Replacements in a nanobody against a signal recognition particle protein

The target was a signal recognition particle protein from Eubacteriales, possibly a single domain of it.

Target sequence: MFERLGGNIQKKKLEKALEMLRNESPQELRRKLGQMDTQEILQKIDEFDPRKLNQMGISLDEIKSKVTERDFEKLVQVLGPDGAIIAQRLKSLLK

Starting nanobody: QVQLQESGGGLVQAGGSLRLSCAVSGITVSEAWTYWYRQAPGKQRELVAIIATIGTTAYADSAKGRFTISRDNTKNTVYLQMDNLKPEDTAVYYCNAFDDIDQYWGQGTQVTVSS

Predicted structure:
Amino acid sequence: MFERLGGNIQKKKLEKALEMLRNESPQELRRKLGQMDTQEILQKIDEFDPRKLNQMGISLDEIKSKVTERDFEKLVQVLGPDGAIIAQRLKSLLK
Amino acid sequence: QVQLQESGGGLVQAGGSLRLSCAVSGITVSEAWTYWYRQAPGKQRELVAIIATIGTTAYADSAKGRFTISRDNTKNTVYLQMDNLKPEDTAVYYCNAFDDIDQYWGQGTQVTVSS
Repeated sequence: MFERLGGNIQKKKLEKALEMLRNESPQELRRKLGQMDTQEILQKIDEFDPRKLNQMGISLDEIKSKVTERDFEKLVQVLGPDGAIIAQRLKSLLK
Repeated sequence: QVQLQESGGGLVQAGGSLRLSCAVSGITVSEAWTYWYRQAPGKQRELVAIIATIGTTAYADSAKGRFTISRDNTKNTVYLQMDNLKPEDTAVYYCNAFDDIDQYWGQGTQVTVSS
């Protein structure tokens, strides 16, 4: 029960993040994301443990069903080459 | 069998232009993300340009304003137009494709820019 409650909160955060990615301009997203360290993000993706998502009640298949090609290309539009590196790493993880 | 074959490299004077081609077989370029990388002697391979499935492009800072990536879906070929070339652009240029499952590499084409 509590594990599923935590997973529902994380699903809503994912959906909200996707909504922001899809609806906000690249300029606004760059302003919000411009202080992020891309190498640190890539390191966290590479250190990712699927068991942690399962503990939150989120499967990789469920994430894959919510994310589209347009979302990955929005990362490129916003972050340029760093966005492409992130997108490729995320695509590989979701396979 | 997926194959990527680069061509169009060569020797060019600074300020000149070259167009690289990446002919692809075995996958459809409009269904893949295609990249140009380059590697100069003694240096790490670096990303130069990207064209994604829907057509979004991006460029490394060193390439912006001088290089243009494009795609011809009828020829299943990706291009890198390189203008205003500089000696620091000298490198082996590699085509790479990612189809969400595997990455595929070409053998590379040498670009040499003389001063």

The structures and binding effects here are model predictions, and none is an experimental finding. Numbering runs sequentially along each chain rather than following an antibody scheme.

The nanobody sat on a mostly helical surface. Its CDR2 met target E69, R70, E73, V76 and Q77, while W33 in CDR1 lay across target F72, V76, A84, A87 and K91. Its CDR3 reached target Q88, K91 and K95, and framework L47 rested on target P81. Each step was compared with the parent sequence, the best design up to then.

Step 1. It would seem that Y35E+A52R left predicted affinity far lower. Binder Y35 in CDR1 had hydrogen-bonded to target Q88, and A52 in CDR2 had rested against target E73. No reliable pose emerged, so the new contacts were unknown. Arginine may have been too bulky despite its complementary charge.

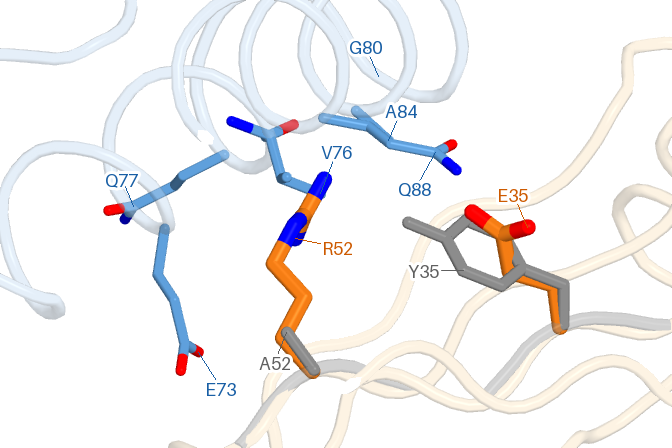
Y35E+A52R overlaid on the parent pose near target E73 and Q88, with old side chains gray, new ones orange and target residues blue. Dashes in these pictures mark polar contacts in a single prediction; only those that persist from model to model count as bonds in the text.

Step 2. For T53N+T56N, modelled binding deteriorated sharply, with no dependable placement. These CDR2 threonines had hydrogen-bonded to target E69 and E73, and binder T56 had also contacted target V76 and Q77. Asparagine is polar too, but perhaps had the wrong reach.

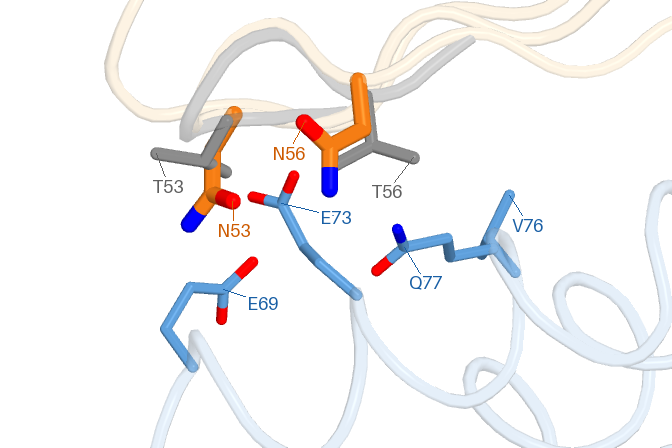
T53N+T56N overlaid on the parent pose near target E69, E73, V76 and Q77.

Step 3. Next to the parent sequence, A52K+F98N was predicted to bind much worse. A long side chain replaced the alanine facing target E73, and CDR3 lost the ring lying on target Q88 and K91. The pose became uncertain, and either replacement could have been responsible.

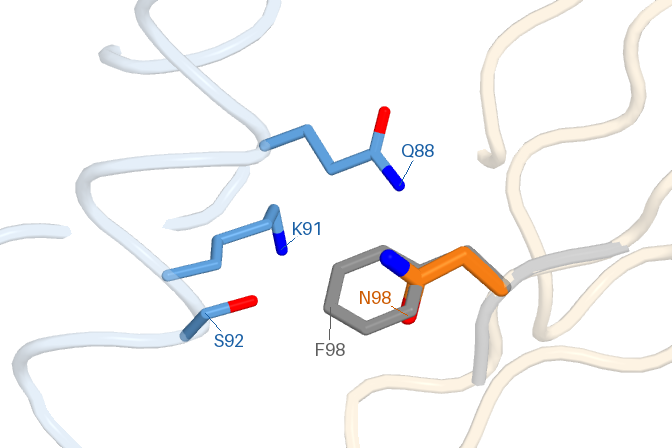
F98N overlaid on the parent pose near target Q88, K91 and S92.

Step 4. With T53R+Q103Y, computed binding came out far weaker. Binder T53 lost the hydroxyl suited to hydrogen bonding with target E69, while Q103 in CDR3 had only grazed target Q88. Arginine might have paired with the glutamate, but no credible pose showed this.

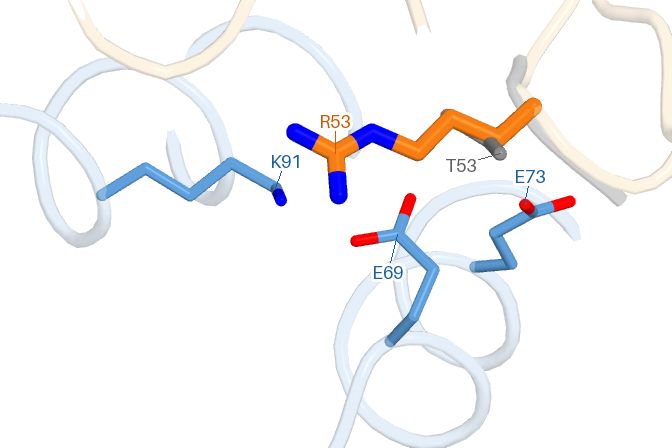
T53R overlaid on the parent pose near target E69, E73 and K91.

Step 5. When W33K+A52S was made, predicted binding went down steeply, leaving no trustworthy pose. Binder W33 had hydrogen-bonded to target E69 and covered a broad, partly nonpolar patch. Lysine probably could not substitute for that flat ring, although the serine's effect beside target E73 was not separated.

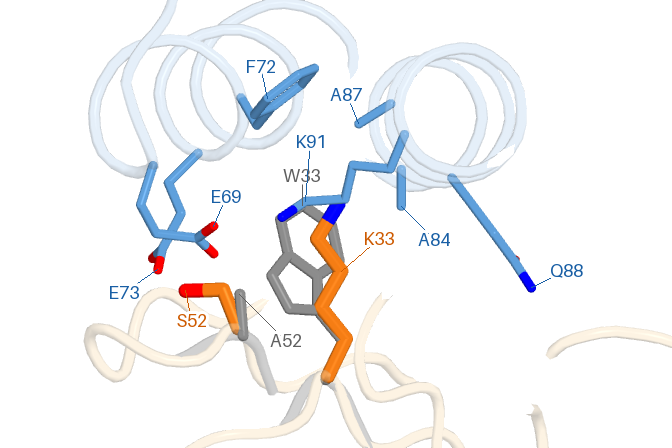
W33K+A52S overlaid on the parent pose near target E69, F72, E73, A84, A87 and K91.

Step 6. It seemed that F98L+D100G left modelled affinity much lower. CDR3 gave up both its ring against target Q88 and K91 and its salt bridge to K91. Removing binder D100's charge near target E69 apparently did not compensate, and the placement was unreliable.

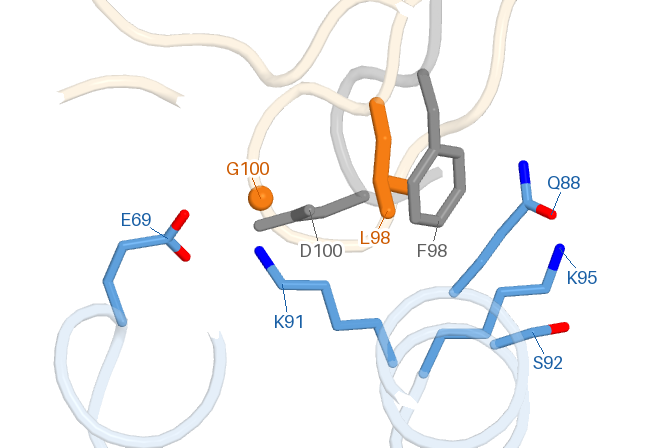
F98L+D100G near target E69, Q88, K91 and K95.

Step 7. For G55A+F98L, predicted binding deteriorated severely, without a convincing pose. Binder G55 in CDR2 had only brushed target E73, but glycine permits backbone shapes that alanine resists. A second loss involving F98L suggested, without proving, that the ring mattered.

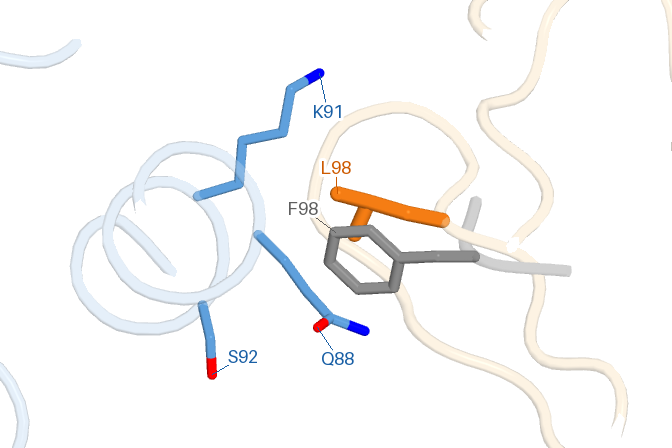
F98L near target Q88, K91 and S92.

Step 8. Next to the parent sequence, Y35F+Q103H was predicted to bind better. Binder F35 packed against target Q88 instead of hydrogen-bonding to it, and H103 now supplied a hydrogen bond to that glutamine. This division of labour may have outweighed two lost contacts, binder W33 with target E73 and binder I50 with target A84. Both replacements were carried forward.

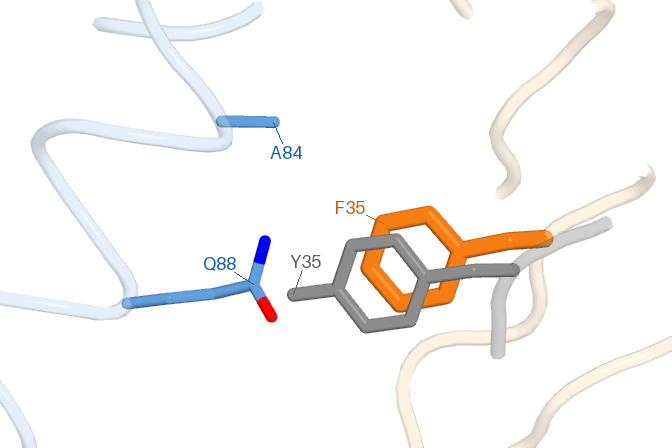
Y35F near target A84 and Q88.

Step 9. With I54T+T56R, computed binding came out far weaker, and the pose was unresolved. Binder I54 had lain against target E69, R70 and E73, while T56 had hydrogen-bonded to E73. Shrinking one side chain and lengthening the other plausibly spoiled CDR2's fit.

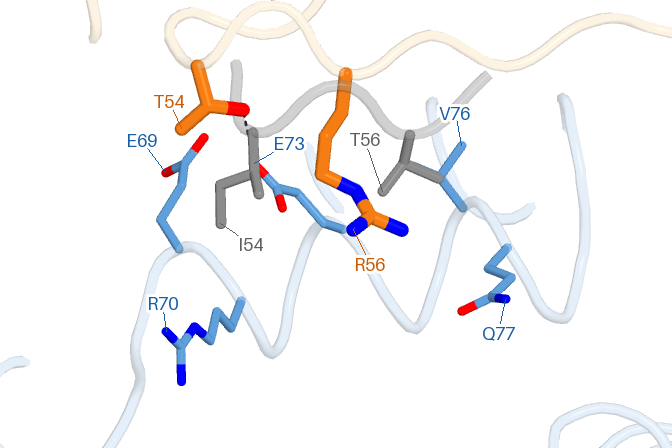
I54T+T56R near target E69, R70, E73, V76 and Q77.

Step 10. When G55K+D100F was made, predicted binding fell greatly. In this parent, binder G55 made a backbone hydrogen bond to target E73, and D100 paired with target K91. Phenylalanine cannot form that salt bridge, and lysine may have strained the loop, but no reliable pose distinguished these explanations.

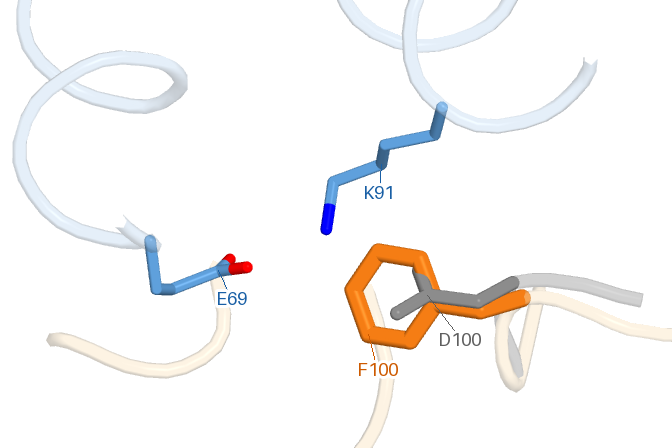
D100F overlaid on the parent pose near target E69 and K91.

Step 11. It appeared that A58G+Y59L left modelled affinity far lower. In CDR2, position 58 lost its contact with target G80 and only skimmed target V76, while position 59 stayed marginal at target P81. Binder I50 regained target A84, but G55 lost its bond to target E73, perhaps because the added glycine loosened the loop.

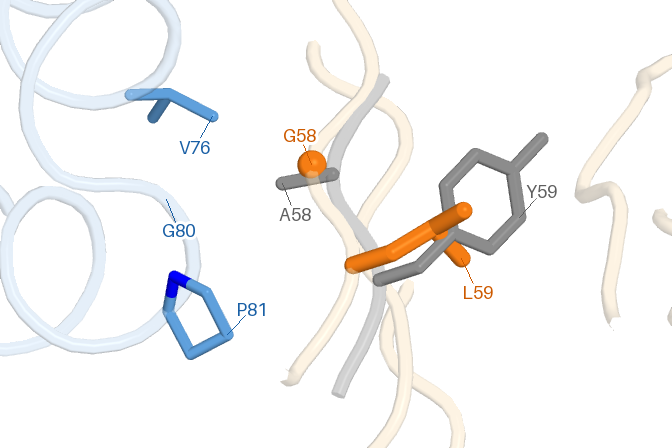
A58G+Y59L near target V76, G80 and P81.

Step 12. For I50M+A52W, predicted binding deteriorated markedly, with no settled placement. Binder I50 in CDR2 had only light contact with target P81 and A84. Tryptophan probably crowded the space where alanine had met target E73, though methionine may have contributed.

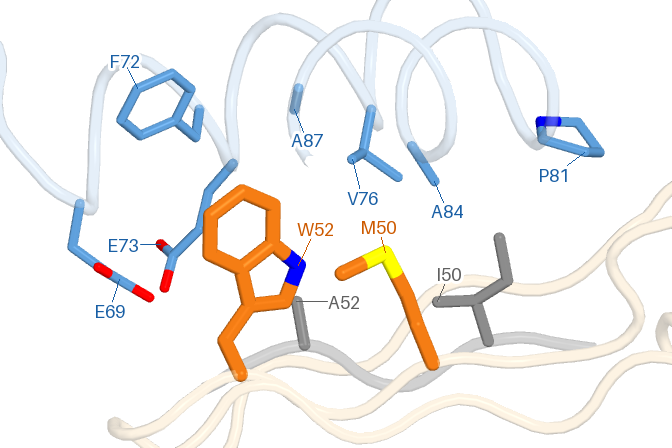
I50M+A52W near target E73, V76, P81 and A84.

Step 13. Next to the parent sequence, T53S+F98W was predicted to bind better. Binder S53 kept the hydrogen bonds of T53 and added a side-chain bond to target E73. The larger W98 ring covered target K91 as well as Q88, whereas F98 in this parent had covered only Q88. Binder W33 gained target Q88 but left F72 and K91, and binder D100 lost its packing on K91 while keeping the salt bridge. Either replacement could have helped, and both were carried forward.

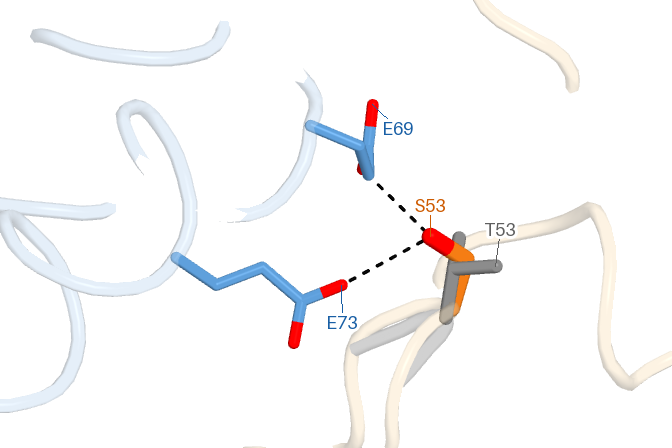
T53S near target E69 and E73.

Step 14. With T28A+F35Y, computed binding came out much weaker. Binder position 28 in CDR1 made no lasting target contact before or after. Y35 recovered its hydrogen bond to target Q88, while binder W33 lost contact with that residue. These modest shifts did not explain so large a drop.

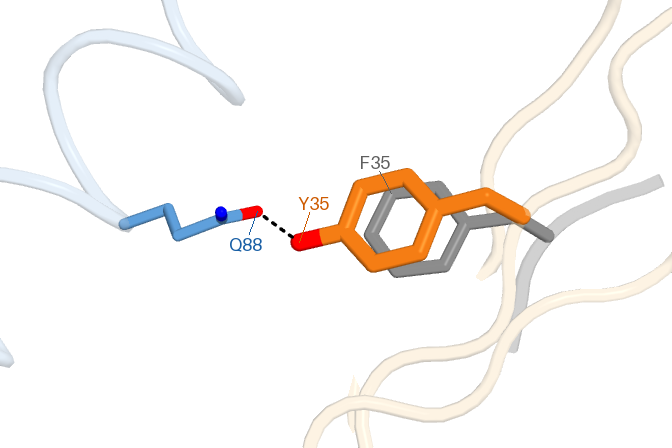
F35Y near target Q88.

Step 15. When F35Y+I54L was made, predicted binding stayed roughly put, and the parent was retained. Binder L54 preserved isoleucine's contacts with target E69, R70 and E73. Y35 only grazed target Q88, binder W33 again lost Q88, and binder D100 regained packing on target K91. Tyrosine alone therefore did not obviously account for the previous drop.

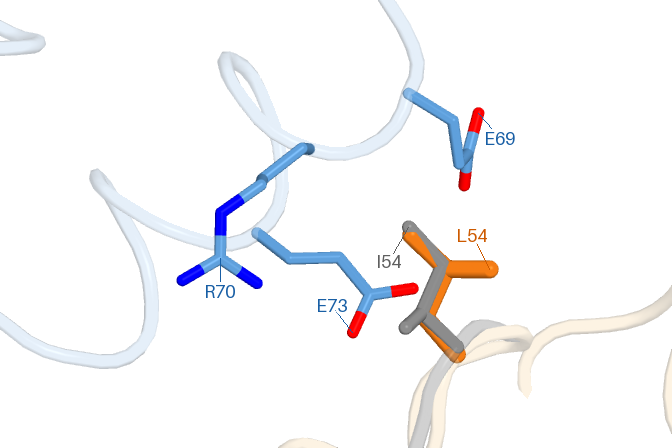
I54L near target E69, R70 and E73.

Step 16. It would seem that S53K+Y59F left predicted affinity about where it was, so neither replacement was kept. Binder K53 lost serine's side-chain hydrogen bonds and approached the like-charged target K91, but lay against target E69 and kept the backbone bond to E73. F59 remained peripheral at target P81. Binder D100 regained packing on K91 and W33 lost target Q88, so gains and losses may have balanced.

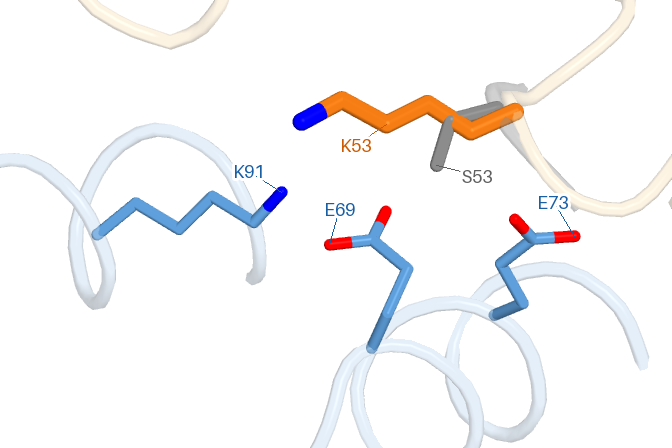
S53K near target E69, E73 and K91.

The best design overall came from step 13 and carried Y35F+T53S+F98W+Q103H. It was predicted to bind better than the start, with moderate confidence in its interface.

Final nanobody: QVQLQESGGGLVQAGGSLRLSCAVSGITVSEAWTFWYRQAPGKQRELVAIIASIGTTAYADSAKGRFTISRDNTKNTVYLQMDNLKPEDTAVYYCNAWDDIDHYWGQGTQVTVSS

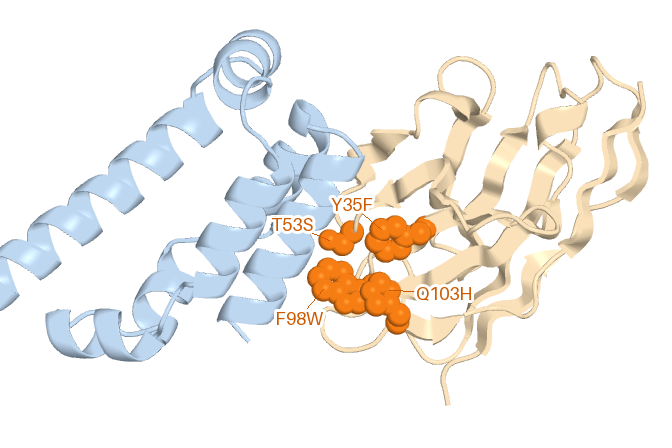
The whole final complex, with the target pale blue, the binder pale orange and side chains that differ from the start as orange spheres.

Because replacements came in pairs, preferences at single positions remain inferences. Around target E69 and E73, the predictions favored a CDR2 rich in backbone and hydroxyl hydrogen bonds, with A52, S53, G55 and T56, an aliphatic residue at 54, and A58 against target G80. They favored W33 across target V76, A84 and A87. Target Q88 and K91 were best served by a large aromatic at binder position 98, F35 together with H103, and D100 for the salt bridge.

The predictions argued against replacing A52, G55 or T56, shrinking A58, or giving up the rings at 33 and 98 or the acid at 100. Adding positive charge to CDR2 never improved predicted binding despite the nearby glutamates, although lysine was tolerated at 53.